Minibinder variants against ribosome-binding factor A

This site on ribosome-binding factor A from Acidobacteriota poses a mixed chemical problem. Hydrophobic side chains lie among acidic residues and accessible backbone, so a binder must cover nonpolar surface while satisfying the polar groups it shields from water. All structures and binding effects described here are computed, not measured.

Target sequence: MQGSGSRADRIADHIKDHVSQLLSFEVKDPAVGLLTVTHVKLTGDMGLAHVYYTLVGDEVERAKTARALDRATAFVRRRLAEDMNMRRAPDVRFHYDENVERQERVATLLQEIATERAEREKREQAETTPDDNTQ

Starting binder, 92 residues: SARRERIRRRIEEYREPGERNPHFRRAWRRSRREILRLLDSPEFSLAALFRLQLRLVREFREANLSFPEGTPMSEKMRMLQLSRDFLRMLFS

Backbone model:
Amino acid sequence: MQGSGSRADRIADHIKDHVSQLLSFEVKDPAVGLLTVTHVKLTGDMGLAHVYYTLVGDEVERAKTARALDRATAFVRRRLAEDMNMRRAPDVRFHYDENVERQERVATLLQEIATERAEREKREQAETTPDDNTQ
Amino acid sequence: SARRERIRRRIEEYREPGERNPHFRRAWRRSRREILRLLDSPEFSLAALFRLQLRLVREFREANLSFPEGTPMSEKMRMLQLSRDFLRMLFS
Repeated sequence: MQGSGSRADRIADHIKDHVSQLLSFEVKDPAVGLLTVTHVKLTGDMGLAHVYYTLVGDEVERAKTARALDRATAFVRRRLAEDMNMRRAPDVRFHYDENVERQERVATLLQEIATERAEREKREQAETTPDDNTQ
Repeated sequence: SARRERIRRRIEEYREPGERNPHFRRAWRRSRREILRLLDSPEFSLAALFRLQLRLVREFREANLSFPEGTPMSEKMRMLQLSRDFLRMLFS
């Protein structure tokens, strides 16, 4: 049987699954994007769960989602206590997962968009400079 | 551009899921149609593609919030996974 390792790792995996379901289907805040919980790290005393997530979007979408998750924190903690039969649910903190591969692809696309915009603006300025007779 | 052609190839090769949920199938079919239309447009730009992709993310998010009461959790999770796989393909 494939196990999660330590007891804390197994509990963290359960938290990951439950938080994923809550954020996907129960938190109705439209500012929460389509996110993916990637992993959870639970502190040794089990007082704090670090929940890591990704989402698709630029910095604006990331900021909106981060604020919405902050607002949802109390709800998520309460539901973890109730649904997982935890006498003391851990505090929950959400972190954007800076995992390189997925974030790199979005960052690359945004750089390409910025380059395309700069090239378009240069072309449009050249078309309207002193040699443009079509004013 | 290389990204424009890569996305075209991927969307054309992506098989329609064997999903029976009419909300998902409509969202998927519309998304495929809109992407192909944009890829063929003389107004195409990477910024336009990104804006469409963000709108599609929101549409699939809303679809995943709109399951009828009583929908099994296993079906909800399956539809979420299909949504994520499709969207990842678009951004990869």

The binder meets the target mainly through helices 3 and 4. Each candidate is made from, and compared with, the best design so far, called the incumbent. Replaced residues always belong to the binder.

(1) The predicted effect of Phe60 to Ala on binding is unfavorable. Phe60, in helix 3, has no consistent contact with the target, yet the candidate cannot be placed on the site reliably. The contacts do not explain the loss, and Phe stays.

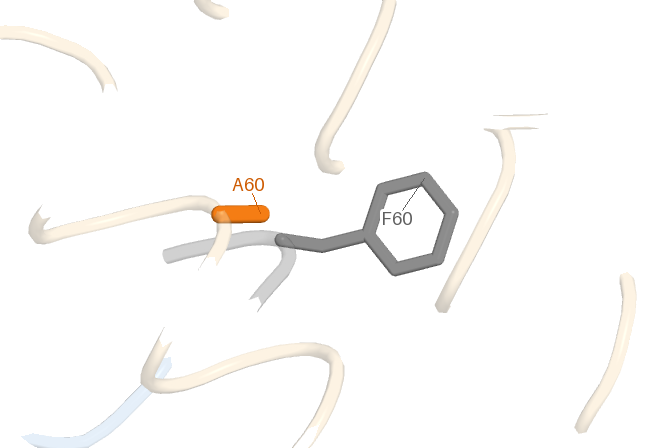
Phe60 to Ala on the earlier pose, with the old side chain gray and the new one orange; target residues, blue in other close-ups, are too distant to draw. Only one of the repeated predictions is pictured each time, with dashes for its possible hydrogen bonds; the text goes by what most predictions agree on, which may be fewer bonds.

(2) Once Arg88 to His is introduced, the design is predicted to bind more weakly. Arg88, in helix 4, only grazes target Thr36, and the candidate's binding mode is uncertain. The shorter, mostly neutral His may lack useful reach or charge, and it is not adopted.

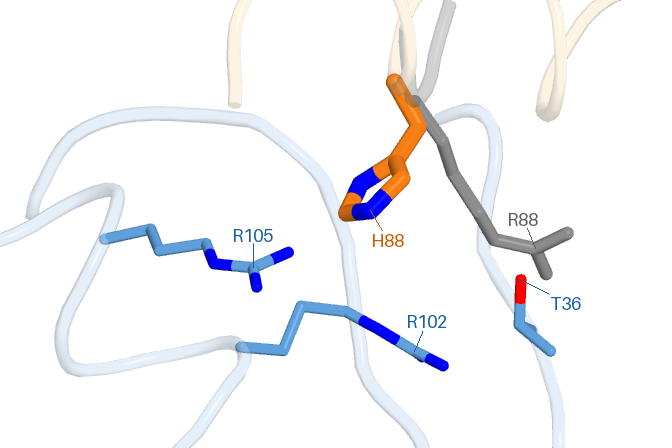
Arg88 to His on the earlier pose, with target Thr36, Arg102 and Arg105.

(3) Here Arg3 to Val and Lys76 to Arg are examined together. Predicted binding is diminished, and the incumbent stands. Arg3 in helix 1 forms a salt bridge with target Glu112, while Lys76 in helix 4 lies against target Phe25. Val cannot keep that ion pair, but neither replacement is tested alone, and no dependable complex emerges.

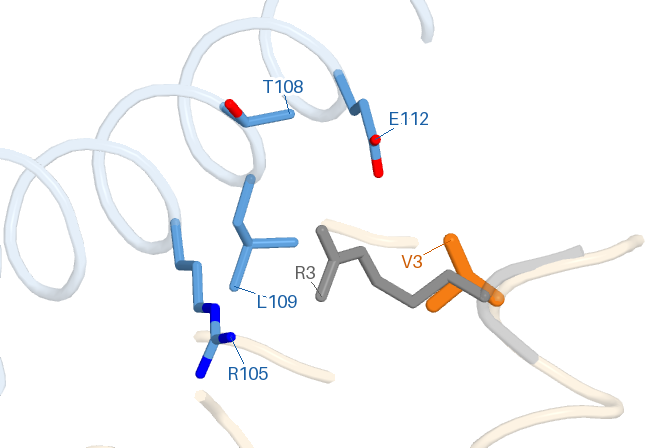
Arg3 to Val on the earlier pose, with target Arg105, Thr108, Leu109 and Glu112.

(4) For Leu87 to Trp, the computed effect on binding is unfavorable. Leu87, in helix 4, lightly brushes target Leu34. The bulky indole may not fit there, although the candidate's placement is too uncertain to show a clash. Leu is retained.

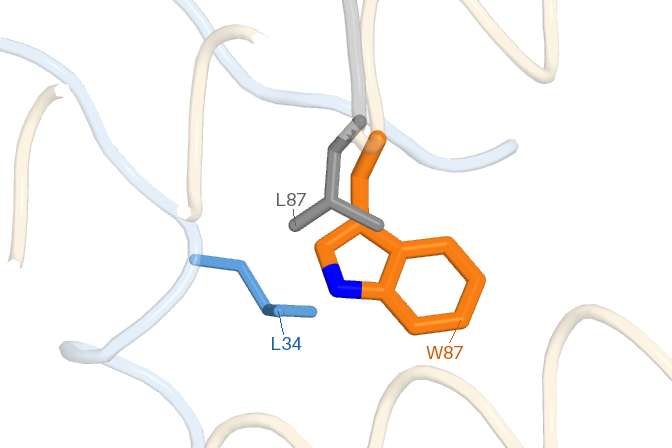
Leu87 to Trp, with target Leu34.

(5) With Arg61 to Met in place, modelled binding becomes weaker. From helix 3, Arg61 hydrogen-bonds to the backbone of target Leu23, Ser24, Val27 and Val32, and also rests against Val32. The Met side chain has no hydrogen-bond donors, which probably explains why the candidate lacks a well-defined position. Arg stays.

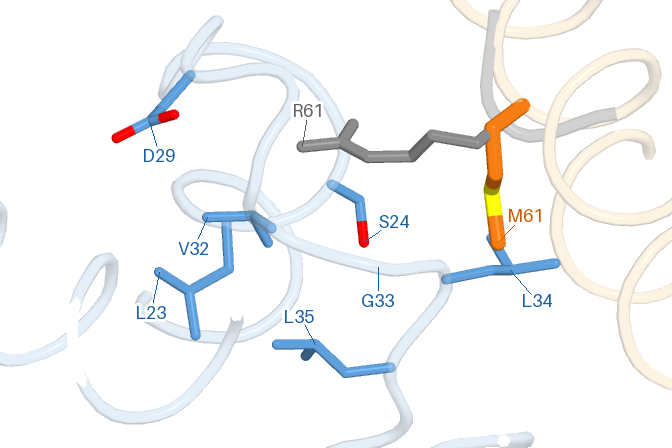
Arg61 to Met on the earlier pose, with target residues including Leu23, Ser24, Asp29 and Val32.

(6) This candidate combines Leu80 to Thr with Arg84 to Asn. Predicted binding is reduced, and both are dropped. In the incumbent's helix 4, Leu80 contacts target Phe25, while Arg84 hydrogen-bonds to target Thr36 and the Leu35 backbone. The shorter side chains may fail to reach these partners, but the new geometry is unreliable and their effects cannot be separated.

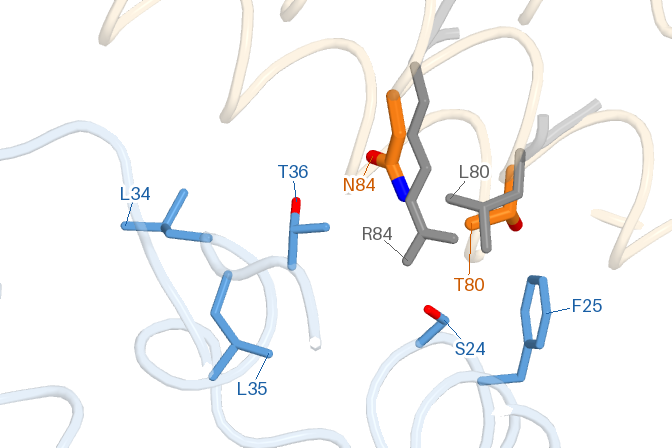
Arg84 to Asn and Leu80 to Thr, with target Ser24, Phe25, Leu34, Leu35 and Thr36.

(7) The joint effect of Ser45 to Tyr and Arg84 to Glu on binding is predicted to be unfavorable. Ser45, in a loop, has only marginal contact with target Glu116. Glu at position 84 reverses the charge and cannot donate the hydrogen bonds that Arg makes, though the larger Tyr could also contribute. The candidate has no clear binding mode and is set aside.

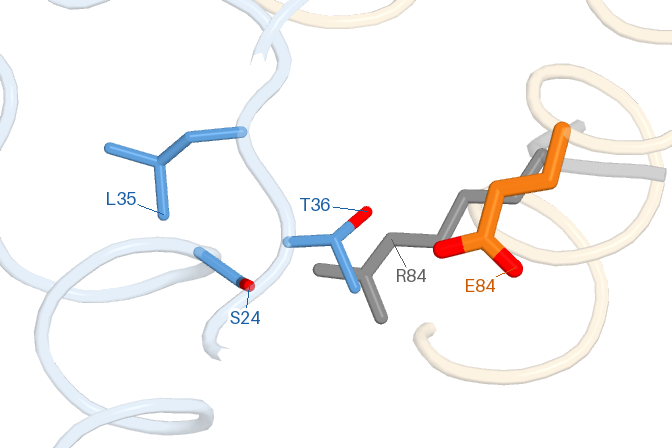
Arg84 to Glu on the earlier pose, with target Ser24, Leu35 and Thr36.

(8) Once Phe67 to Val is made, the binder is expected to hold the target less tightly. This loop residue only skims target Phe25, yet with Val the arrangement of the complex becomes uncertain. So light a contact does not readily explain the result. Phe remains.

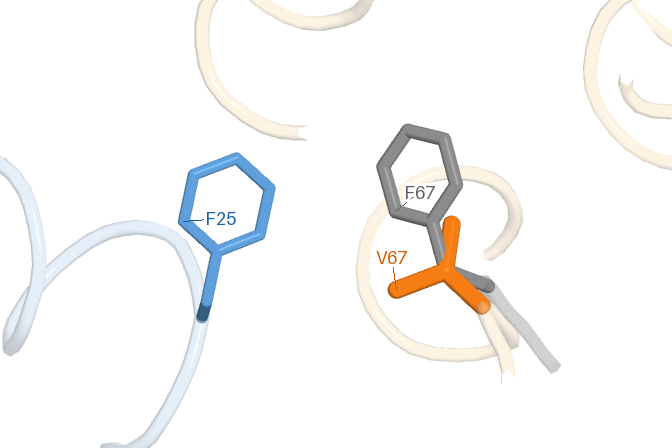
Phe67 to Val, with target Phe25.

(9) Here Arg58 to Ala is examined, and computed binding is diminished. Arg58, in helix 3, hydrogen-bonds to the backbone of target Pro30 and Val32 and forms a salt bridge with target Glu61. Ala can do neither, a plausible reason why the candidate cannot be positioned with confidence. The incumbent is kept.

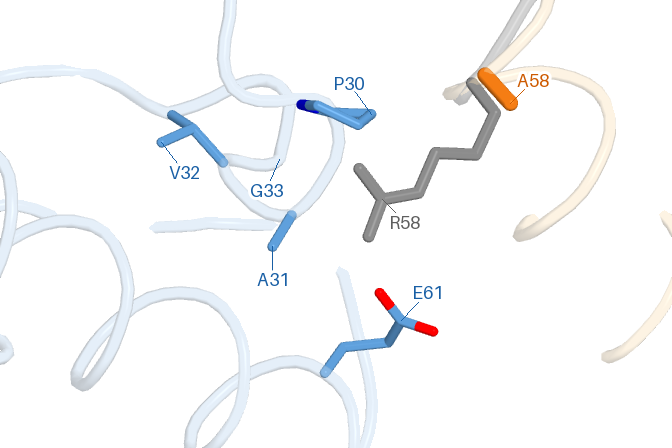
Arg58 to Ala on the earlier pose, with target Pro30 through Gly33 and Glu61.

(10) Lys76 to Tyr with Arg84 to Ala has an unfavorable predicted effect on binding. The pair alters a contact with target Phe25 and removes the side chain that bonds to target Leu35 and Thr36. No trustworthy structure results, so the cause is unresolved. Neither replacement is carried forward.

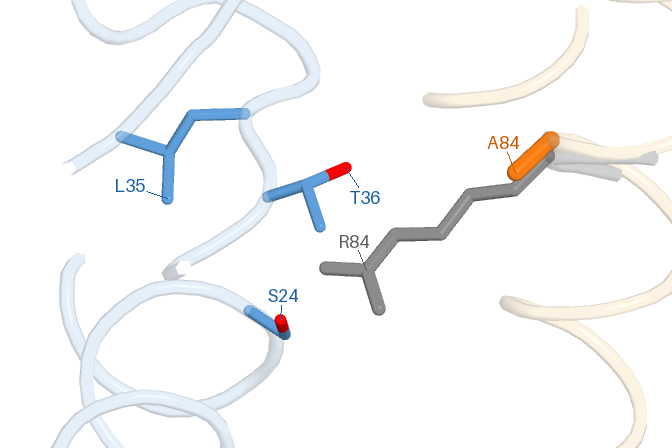
Arg84 to Ala on the earlier pose, with target Ser24, Leu35 and Thr36.

(11) Once Gln53 to Tyr and Met77 to Val are introduced, predicted binding weakens. Gln53 in helix 3 has no persistent partner, whereas Met77 in helix 4 presses against target Phe25. The short, branched Val may cover that ring poorly, but the complex is ill defined and Tyr could equally be responsible. The starting design remains the incumbent.

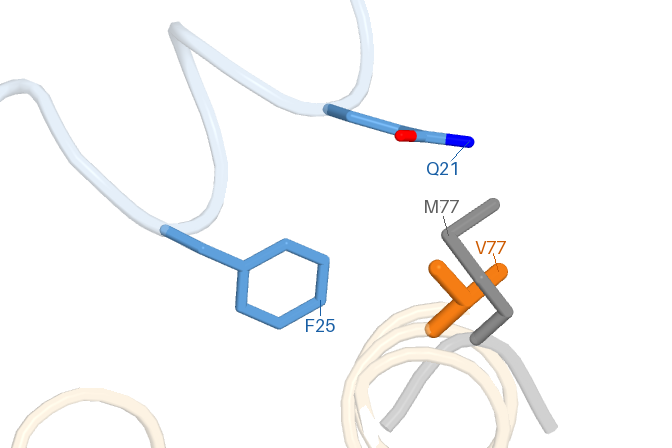
Met77 to Val, with target Gln21 and Phe25.

(12) Here Phe50 to Arg and Leu80 to His are examined. Predicted binding is greatly enhanced, and the candidate becomes the incumbent. In helix 3, Phe50 lies against target Asp58, Leu109 and Ile113; Arg keeps only Asp58 and forms a salt bridge with it. In helix 4, His80 preserves the contact of Leu with target Phe25, adds target Ser24 and hydrogen-bonds to the target's Leu35 backbone. Each new side chain thus pairs with a polar group that its predecessor could not satisfy, although neither can be credited alone. The binder also shifts: its Arg88 gains a salt bridge with target Glu104, its Arg58 loses the one with target Glu61, and its Arg84 releases the Leu35 backbone.

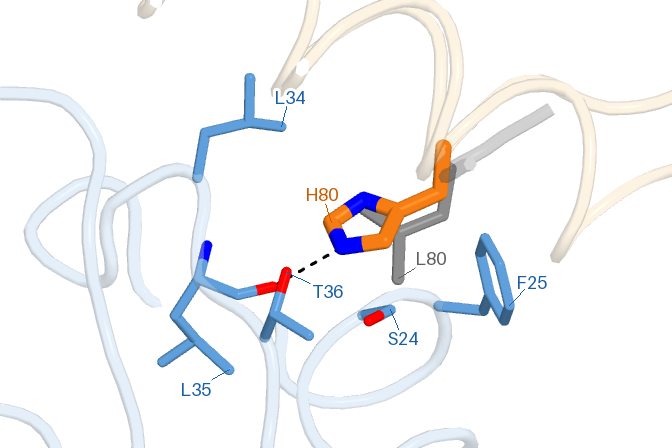
Leu80 to His, with the old binder laid onto the new pose beside target Ser24, Phe25, Leu34, Leu35 and Thr36.

(13) The predicted effect of Arg84 to Val on binding is favorable, and the replacement is kept. Val gives up a hydrogen bond to target Thr36 but maintains contact with target Val56. With binder His80 now bonded to the Leu35 backbone, a compact nonpolar residue may suit this spot better than a long, charged one. The earlier Asn, Glu and Ala candidates all lack His80 and carry a second replacement, so they do not show that Arg is required.

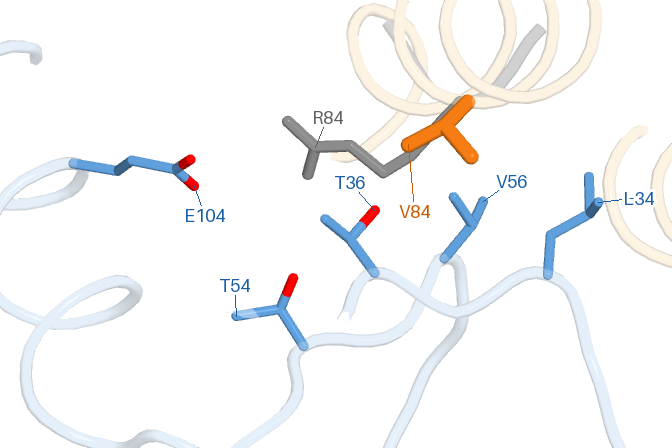
Arg84 to Val, with target Leu34, Thr36, Thr54, Val56 and Glu104.

(14) Once Val57 to Gln is introduced, modelled binding is neither appreciably tighter nor weaker. Both residues reach from helix 3 to target Leu34 and Val56. Gln adds a hydrogen bond to the Val56 backbone, but binder Val84 loses its contact with that residue. Gain and loss may cancel, and Val57 stays.

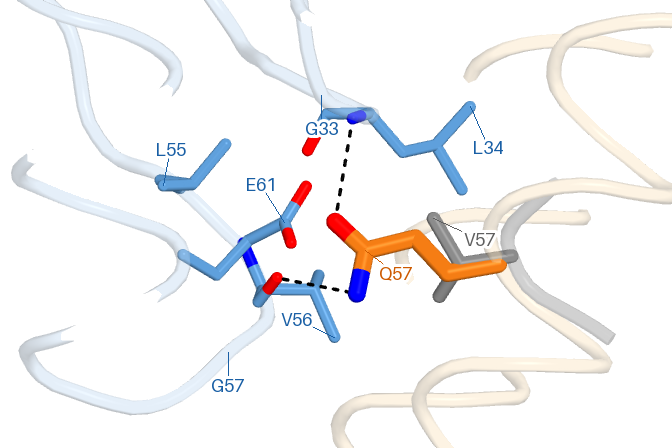
Val57 to Gln, with target residues including Leu34, Val56 and Gly57.

(15) Here Phe67 to Ile is examined, and predicted binding is essentially unaffected. Phe67 now sits against target Phe25, which Ile scarcely reaches, while binder Ser83 picks up a contact with target Leu34. One contact may offset the other, and the incumbent is unchanged.

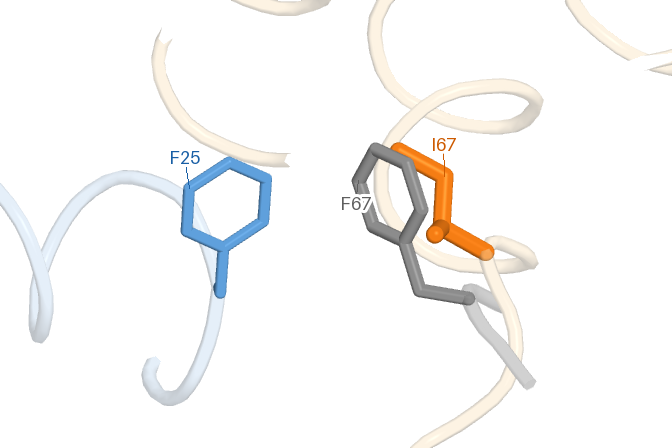
Phe67 to Ile, with target Phe25.

(16) For Met73 to Leu, the computed effect on binding is close to null. Either side chain contacts target Gln21 and Phe25 from helix 4, suggesting that nonpolar bulk matters more here than the sulfur atom. Met is retained.

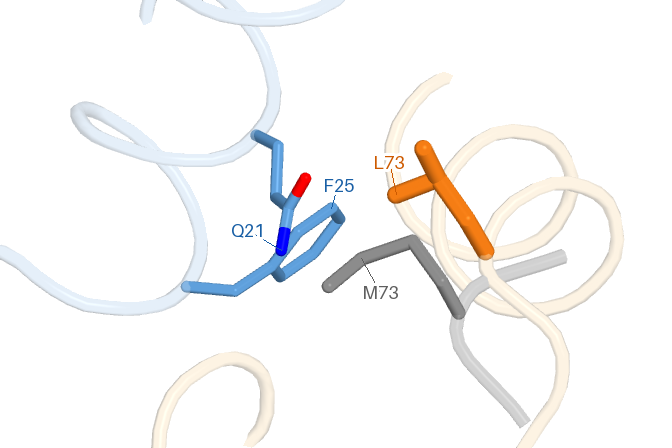
Met73 to Leu, with target Gln21 and Phe25.

(17) Once Phe60 to Ala is introduced into the present incumbent, the design is predicted to bind far more tightly, and the replacement is adopted. Phe only grazes target Leu34, whereas Ala settles against it. Binder His80 loses contact with target Ser24, and binder Val84 moves from target Val56 to Leu34. Removing the ring may let helix 3 sit closer to the target loop. The same replacement is unfavorable in candidate 1, so its value depends on the intervening replacements, perhaps through the shift in pose.

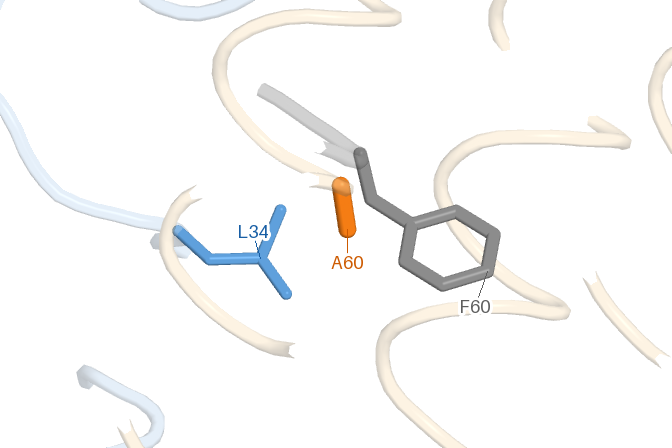
Phe60 to Ala, with target Leu34.

Candidate 17 is the best design overall, carrying Phe50 to Arg, Phe60 to Ala, Leu80 to His and Arg84 to Val. Its predicted binding is far better than that of the start, and its interface is modelled with confidence.

Final sequence: SARRERIRRRIEEYREPGERNPHFRRAWRRSRREILRLLDSPEFSLAALRRLQLRLVREAREANLSFPEGTPMSEKMRMHQLSVDFLRMLFS

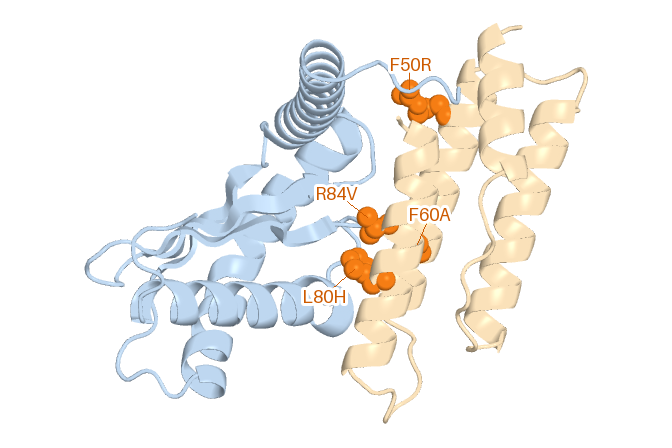
The whole final complex, with the target pale blue, the binder pale orange and the side chains that differ from the start as orange spheres.

The predictions favor a binder that covers two hydrophobic patches. Target Phe25 is surrounded by binder Asn64, Leu65, Phe67, Met73, Lys76, Met77 and His80, with Ile tolerated at 67 and Leu at 73. Target Leu34 and Val56 are covered by binder Val57, Ala60, Val84 and Phe91. Small nonpolar side chains are preferred at 60 and 84, a preference seen only with Arg50 and His80 present, while Gln at 57 offers no net gain.

The predictions also favor hydrogen bonds to the target's backbone. Binder Arg61 engages target Leu23, Ser24, Val27, Asp29 and Val32, and binder His80 engages target Leu35. Binder Arg58 bonds to target Pro30 and, in the final complex, again pairs with target Glu61, while binder Arg88 hydrogen-bonds to target Thr54. The role of Arg50 is less certain, since its salt bridge is not among the final contacts. The changes to avoid, judged on the starting design, are removing Arg from 58, 61 or 88, placing Trp at 87 and shrinking Phe67 to Val, though any such preference may change when the binder shifts on the site.